Interviewer: The target is a site-specific integrase from Anaerotignum sp., possibly a single domain of it: MKEIRLTAESINTFLQKKTEDGNKPETITEYRRILLALRKWMLPDTALQKETLQQWKIYMQSEGILAVRTINRRLTAVNQFLDFAGERNWQVSCIRLEEKQF

The starting nanobody, numbered sequentially, is: QVQLQESGGGLVQAGGSLRLSCAASGRTSSIYIIGWFRKAPGKEREFVAAIQLYLGREYYADSVKGRFAFSRDNAKNTVYLQMNSLKPEDTAVYYCVAVKEPPDDIYDPNEYAYWGQGTQVTVSS

A model of the two together, with the target as the first chain:
């Protein structure tokens, strides 16, 4: 079984890669906050499972505090971590935003 | 807003088994952890076990590992604690607990917002 963990080391390695790719410091800070929020939600076990991000998506929606745009920003950041970690099959689609007329 | 109802306590001889149930009602859709604490006379409330409902991760106190196990029905609003190989030191009032947000310390009773009324478990020698 492939094991991917959200440790200080794995997060820092990912963020270093994103820095080298040219991301702005505020983007790196936001990625770190998001990954630490997911880690706290998973603790005490830091191992990701194939269901982890889908379950976090469900939880964030059921909590009812976060705007959809904020949830999608979090999902996008973790999807990028999962791509970096080599596990694209664990990625989760963002919440669909329907076009609205005003 | 969440009510927790325990059942399944009782008197049992050492080496015996009991199954506790905890049924949640009210606004249950965002419950993050359901767990159990116990309190014996003269002792502080002690963590027994918890299940994180989204990932299905189970946590047990060292004193109960291998003897106690969670199960749940498909509704996920009721959890069960199977308690096997019971010992006199397991005698306590068992409280079902719940929280809607990840606690900083799952072992700390003050992190849990919702508590049941308690069910007595008595294990005789």
């Amino acid at each position: 079984m492939k094991e991917i963990r959200l440790t200080a080391e794995s997060i820092n390695t990912f963020l270093q890669k994103k820095t080298e790719d040219g991301n702005k410091p505020e983007t790196i800070t936001e990625y770190r906050r998001i990954l630490l929020a997911l880690r706290k939600w998973m603790l005490p076990d830091t191992a990701l499972q194939k269901e982890t991000l889908q379950q976090w998506k469900i939880y964030m929606q059921s909590e009812g505090i976060l705007a959809v745009r904020t949830i999608n920003r979090r999902l996008t950041a973790v999807n990028q971590f999962l791509d970096f970690a080599g596990e694209r099959n664990w990625q989760v689609s963002c919440i669909r935003l329907e076009e609205k007329q005003f | 807003q969440v009510q927790l109802q325990e059942s399944g306590g009782g008197l049992v001889q050492a080496g015996g088994s009991l199954r506790l149930s905890c049924a949640a009602s009210g606004r249950t859709s965002s419950i993050y952890i359901i767990g159990w604490f116990r309190k014996a006379p003269g002792k502080e409330r002690e963590f027994v076990a918890a299940i994180q409902l989204y990932l299905g991760r189970e946590y047990y106190a060292d004193s109960v590992k291998g003897r106690f196990a969670f199960s749940r029905d498909n509704a996920k609003n009721t959890v069960y604690l199977q308690m096997n190989s019971l010992k006199p030191e397991d005698t306590a009032v068992y409280y079902c607990v719940a929280v809607k947000e990840p606690p900083d310390d799952i072992y700390d009773p003050n992190e849990y917002a919702y508590w049941g009324q308690g069910t007595q478990v008595t294990v005789s020698s």

Designer: Every structure and effect here comes from comparing computer predictions, not from measurement.

Interviewer: Suppose someone swaps in Leu55→Pro on the binder. Is that an upgrade?

Designer: No, a large predicted downgrade. This CDR2 leucine rests against the target's Trp41, Thr52 and Gln55. Proline offers less reach and restricts the backbone, which may explain why no reliable complex emerges.

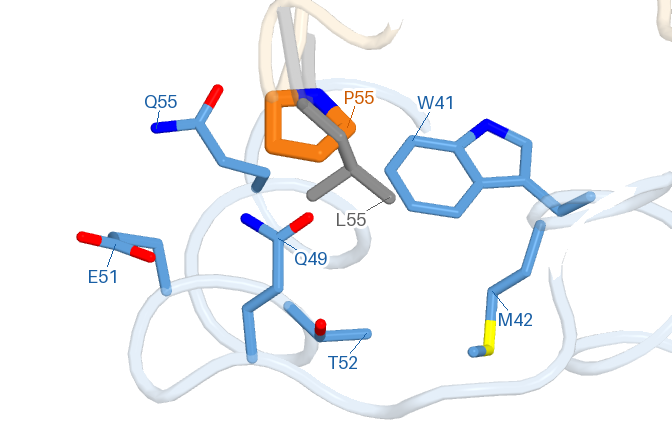
Leu55→Pro overlaid on the earlier pose near target Trp41, Thr52 and Gln55, with old side chain gray, new orange and target blue. Here and below, any dashes link polar atoms that lie close in one sampled model; a bond that most other predictions lack is treated as absent in the text.

Interviewer: Is Ser29→Asn, in CDR1, favourable?

Designer: It is predicted to be neutral. Serine grazes the target's Ser62, and asparagine hydrogen-bonds to that residue's backbone without evident benefit. The parent sequence, meaning the best so far, stays.

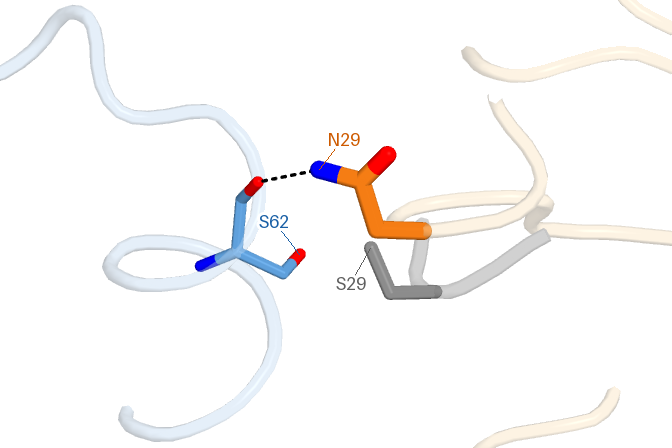
Ser29→Asn beside target Ser62.

Interviewer: After Tyr54→Leu, how well does it bind?

Designer: Probably far less well, with no dependable pose. This CDR2 tyrosine lies against the target's Trp41, Gln55, Ile58 and Tyr59 and hydrogen-bonds to Ser62. Leucine may be unable to replace its broad, flat ring.

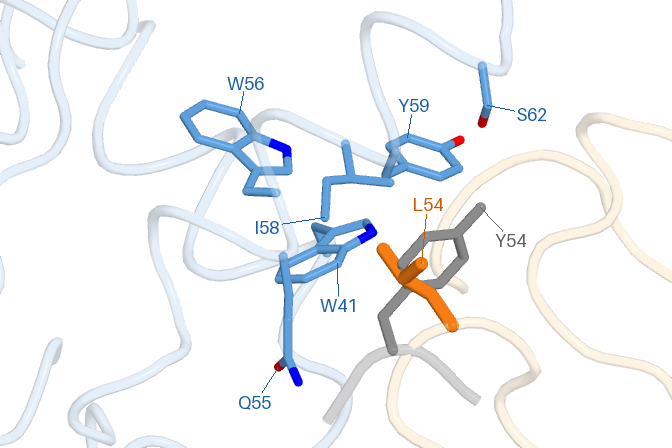
Tyr54→Leu among target Trp41, Ile58, Tyr59 and Ser62.

Interviewer: Does Tyr54→Val + Asp104→Glu enhance binding?

Designer: No, predicted binding falls sharply, and placement becomes uncertain. Valine removes the ring, while glutamate lengthens a CDR3 side chain that formed a salt bridge with the target's Lys40. The previous step makes the ring a suspect, but neither edit is isolated.

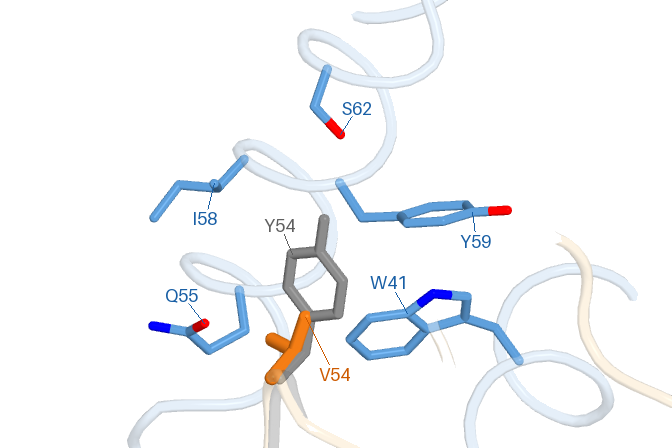
Tyr54→Val overlaid on the earlier pose near target Trp41, Ile58 and Tyr59.

Interviewer: What does Glu101→Gly do to complex formation?

Designer: It is predicted to leave it essentially unaffected. This CDR3 glutamate sits near the target's like-charged Glu63, whereas glycine just brushes the target's Tyr59. Any repulsion apparently costs little.

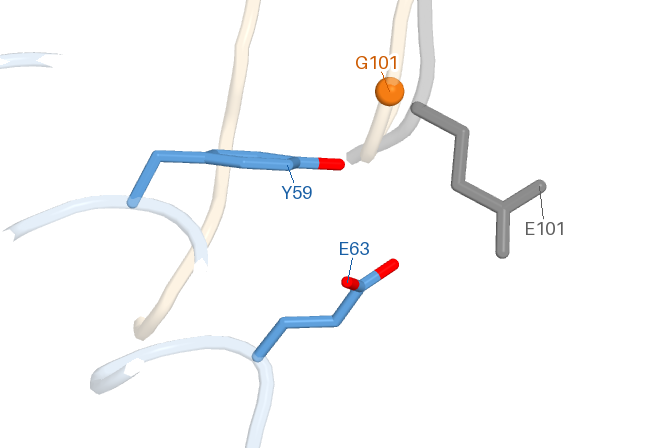
Glu101→Gly near target Tyr59 and Glu63.

Interviewer: Would Leu55→Pro + Tyr59→Asn be an upgrade?

Designer: No, a steep predicted downgrade, without a trustworthy pose. The binder's Tyr59, in CDR2, had leaned on the target's Pro44. Proline alone was already very damaging, so this says little about asparagine.

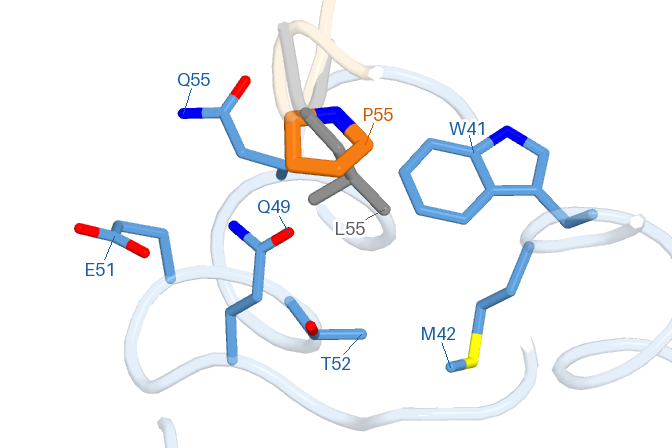
Leu55→Pro overlaid on the earlier pose near target Trp41, Met42 and Gln55.

Interviewer: Is Arg57→Phe, in CDR2, a favourable change?

Designer: Neither favourable nor harmful, by prediction. Arginine forms a salt bridge with the target's Asp45 and hydrogen-bonds to Gln49 and the backbone of Met42, Asp45 and Ala47. Phenylalanine instead rests on Pro44 and Asp45, while binder Gln52 and Tyr59 gain hydrogen bonds to the target's backbone. That may compensate.

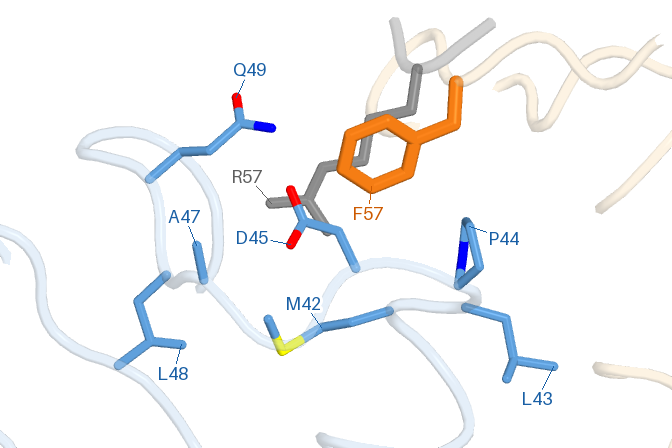
Arg57→Phe beside target Pro44, Asp45 and Gln49.

Interviewer: How does it bind after Glu101→Trp?

Designer: Probably about as well as before. The charge near the target's Glu63 goes, but tryptophan only skims the target's Tyr59, as glycine did. Size seems unimportant here.

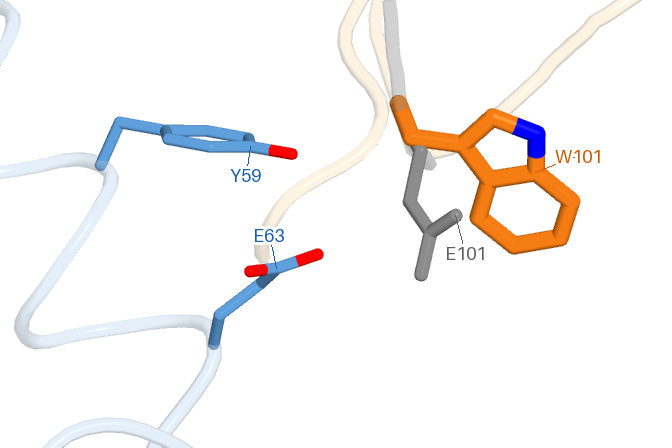
Glu101→Trp near target Tyr59 and Glu63.

Interviewer: Does Tyr59→Asn alone enhance binding?

Designer: Yes, it enhances predicted binding and enters the parent sequence. Asparagine itself hardly touches the target's Pro44, so the benefit may be indirect. Binder Arg27 gains a salt bridge to target Glu63, and binder Gln52 a hydrogen bond to target Trp41's backbone. Binder Leu55 trades target Thr52 for Met42, while binder Arg57 loses its salt bridge.

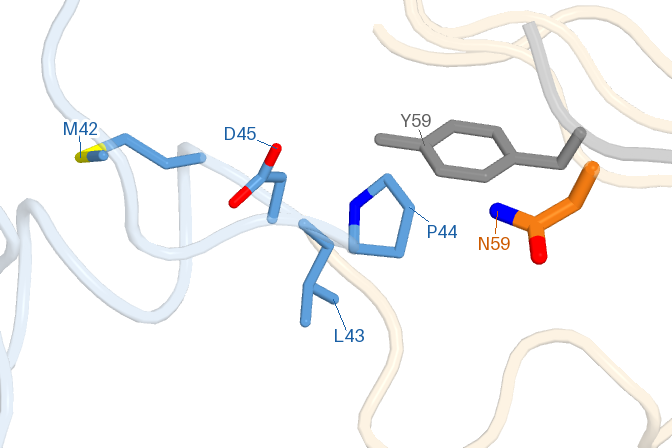
Tyr59→Asn beside target Leu43 and Pro44.

Interviewer: What is the outlook for Ser30→Glu + Leu55→Phe?

Designer: Complex formation is predicted to be strongly disfavoured, with no convincing arrangement. Ser30, in CDR1, was hydrogen-bonding to the target's Glu63, which glutamate could repel. Phenylalanine could crowd leucine's place against target Trp41, Met42 and Gln55. Either might be responsible.

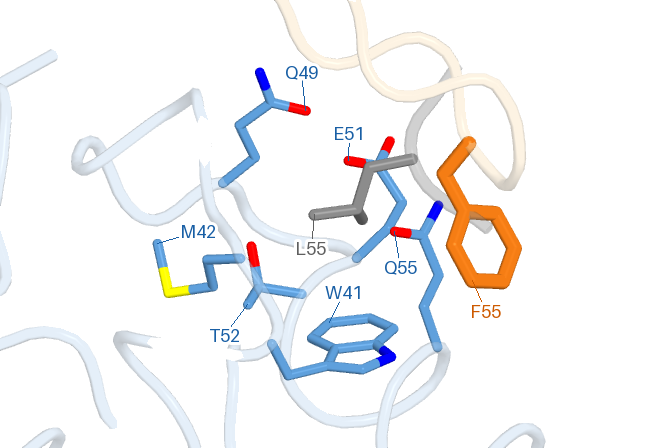
Leu55→Phe among target Trp41, Met42 and Gln55.

Interviewer: Suppose we take Tyr54→Trp + Leu55→Asp. An upgrade?

Designer: No, a major predicted downgrade, and the docking is unresolved. Both original residues press on the target's Trp41. Tryptophan may be too bulky, or aspartate may bring charge into a largely nonpolar patch.

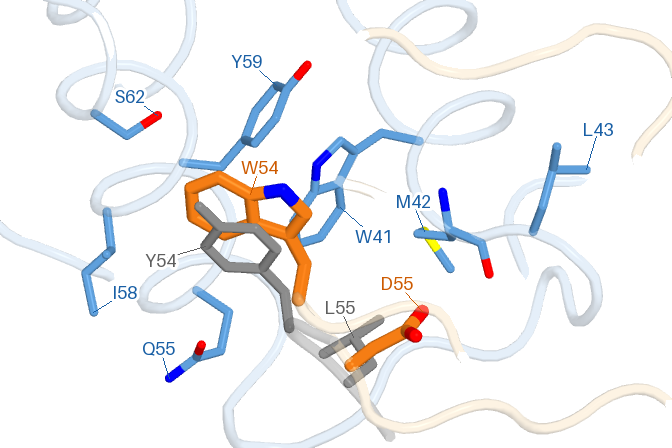
Tyr54→Trp + Leu55→Asp overlaid on the earlier pose near target Trp41, Met42 and Tyr59.

Interviewer: Is Tyr54→Phe favourable?

Designer: Neutral in the prediction, so tyrosine stays. Phenylalanine keeps the packing on target Trp41, Gln55, Ile58 and Tyr59, although binder Arg27 loses its salt bridge. The ring appears to matter more than the hydroxyl.

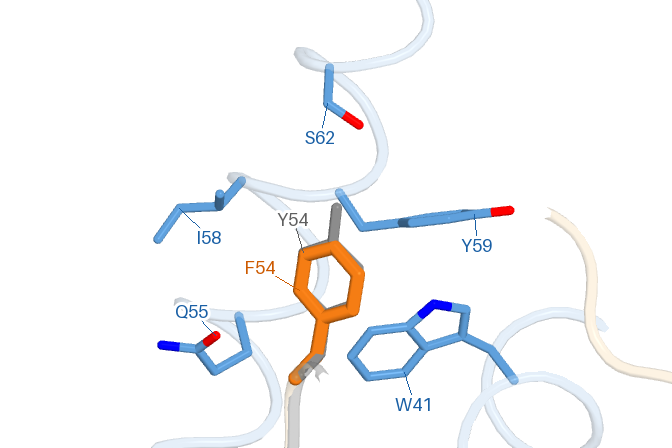
Tyr54→Phe among target Trp41, Gln55, Ile58 and Tyr59.

Interviewer: How does it bind after Pro103→Val + Asp104→Glu, in CDR3?

Designer: Probably much less well. Glutamate preserves the salt bridge to the target's Lys40, but valine loses proline's faint touch there. Binder Arg27 and Ser30 also let go of target Glu63, though binder Tyr54 regains its bond to Ser62. Perhaps the loop shifts, but neither edit can be singled out.

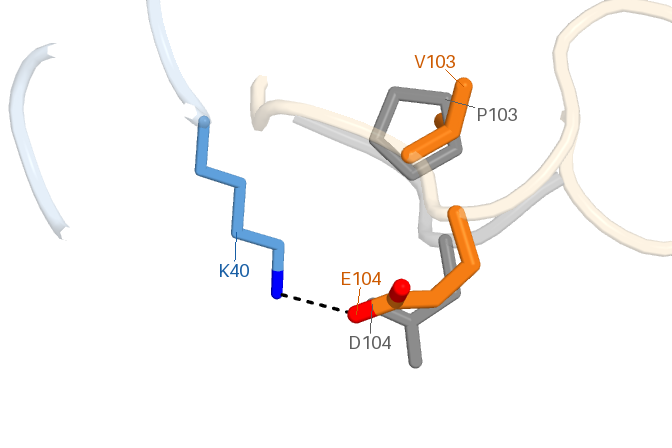
Pro103→Val + Asp104→Glu beside target Lys40.

Interviewer: Does Tyr32→Leu, in CDR1, enhance binding?

Designer: Yes, predicted binding improves, and the parent sequence takes it. Leucine gives up tyrosine's hydrogen bond to the backbone of target Trp41 but still nestles against target Trp41 and Tyr59. Binder Ile33 and Pro103 now reach target Leu43, and binder Leu55 recovers Thr52. A smaller side chain may let the surfaces settle together.

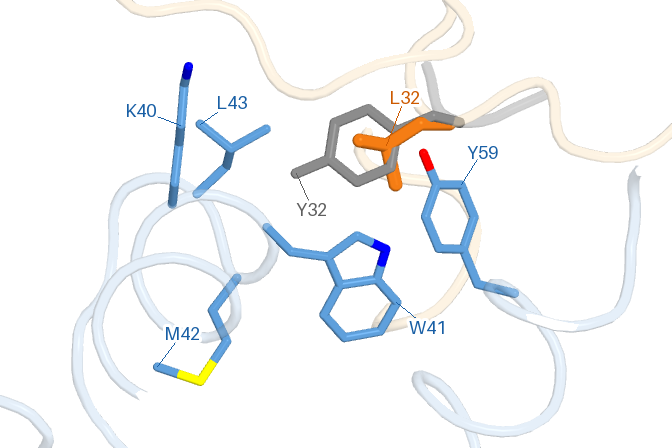
Tyr32→Leu near target Trp41, Leu43 and Tyr59.

Interviewer: What about Tyr54→Phe on this parent sequence?

Designer: Complex formation is predicted to be about the same, so tyrosine remains. Phenylalanine loses contact with the target's Gln55 but holds Trp41, Ile58 and Tyr59, again suggesting that the ring suffices.

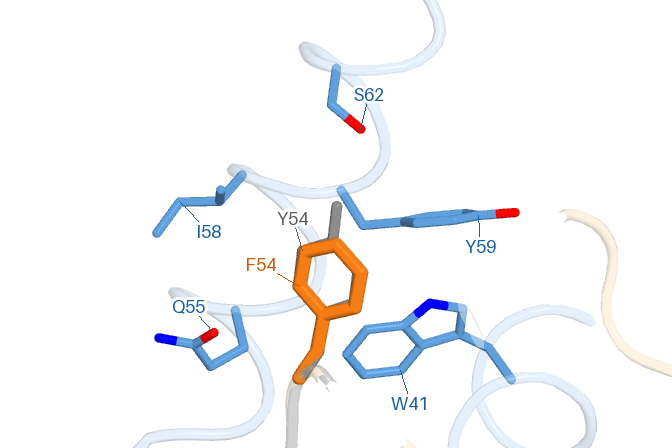
Tyr54→Phe among target Trp41, Ile58 and Tyr59.

Interviewer: Would Tyr54→Ser be an upgrade?

Designer: No, a large predicted downgrade. Serine retains the target's Trp41 but cannot reach Gln55, Ile58 or Tyr59. Binder Leu55 also leaves target Thr52, and binder Glu101 approaches target Glu63. A hydroxyl seems no substitute for the ring.

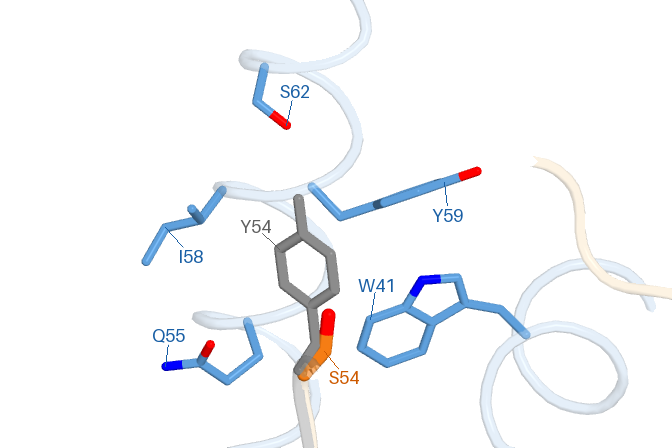
Tyr54→Ser among target Trp41, Gln55, Ile58 and Tyr59.

Interviewer: Is Gln52→His + Arg57→Ser, in CDR2, favourable?

Designer: Yes, it is predicted to be favourable, and both join the parent sequence. Histidine keeps glutamine's hydrogen bond to target Trp41's backbone and adds packing on Trp41, Met42 and Leu43. Serine surrenders arginine's hydrogen bonds and only grazes the target's loop. Binder Leu55's backbone now bonds to target Gln49 and binder Ile106 meets Pro44, while binder Asn59 and Pro103 lose packing. Histidine's added coverage could explain the gain, but the edits are not separated.

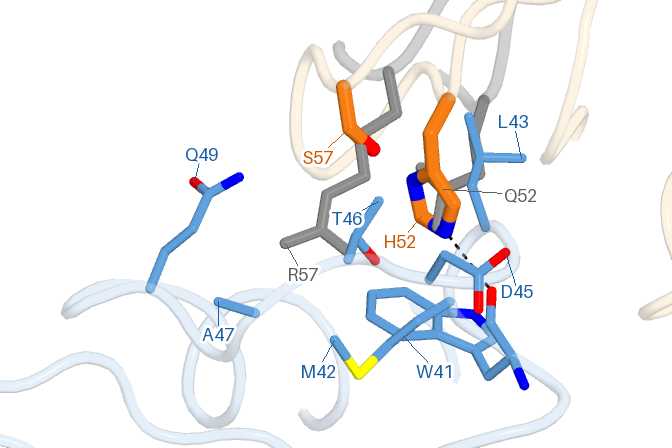
Gln52→His + Arg57→Ser beside target Trp41, Met42, Leu43 and Gln49.

Interviewer: After Ile33→Ser + Lys100→Ser, how well does it bind?

Designer: Probably far less well. In CDR3, Ser100 keeps lysine's backbone hydrogen bond to the target's Tyr59. In CDR1, Ser33 loses isoleucine's hold on target Leu43. Binder His52 also slips off Met42 and Leu43, and binder Leu55 loses its bond to Gln49. Lost nonpolar packing is a plausible cause, though lysine's removal may contribute.

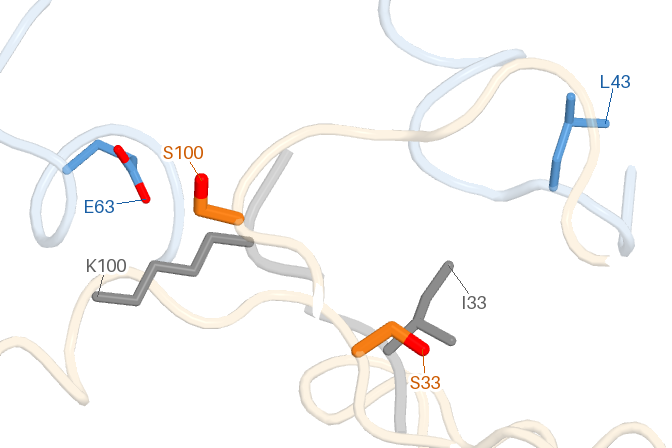
Ile33→Ser + Lys100→Ser near target Leu43 and Glu63.

Interviewer: Which design comes out best overall?

Designer: The one carrying Tyr32→Leu + Gln52→His + Arg57→Ser + Tyr59→Asn. It has a confidently modelled interface and is predicted to bind far better than the start: QVQLQESGGGLVQAGGSLRLSCAASGRTSSILIIGWFRKAPGKEREFVAAIHLYLGSENYADSVKGRFAFSRDNAKNTVYLQMNSLKPEDTAVYYCVAVKEPPDDIYDPNEYAYWGQGTQVTVSS

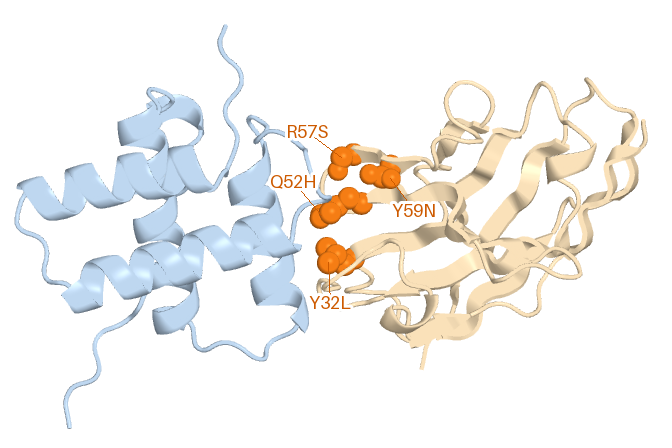
The final complex, with target pale blue, binder pale orange and changed side chains as orange spheres.

Interviewer: What does this target want from a binder?

Designer: The predictions favour nonpolar coverage of the target's Trp41, the helical face bearing Gln55, Ile58 and Tyr59, and the loop from Met42 to Pro44.

On the binder, that means tyrosine or phenylalanine at 54, leucine at 55 and 32, and histidine at 52 together with serine at 57. Asparagine is preferred to tyrosine at 59. Ile33, Pro102, Ile106 and Tyr107 complete the packing, while Asp104 pairs with target Lys40 and the backbone of binder Lys100 bonds to target Tyr59.

The predictions argue against leucine or serine at 54 and proline at 55. Changing Ser30, Ile33, Lys100, Pro103 or Asp104 also looks risky, though that evidence comes only from paired edits. The substitutions tried at 29 and 101 offer little, and extra hydrogen bonds appear less valuable here than a close fit around the target's Trp41 and Leu43.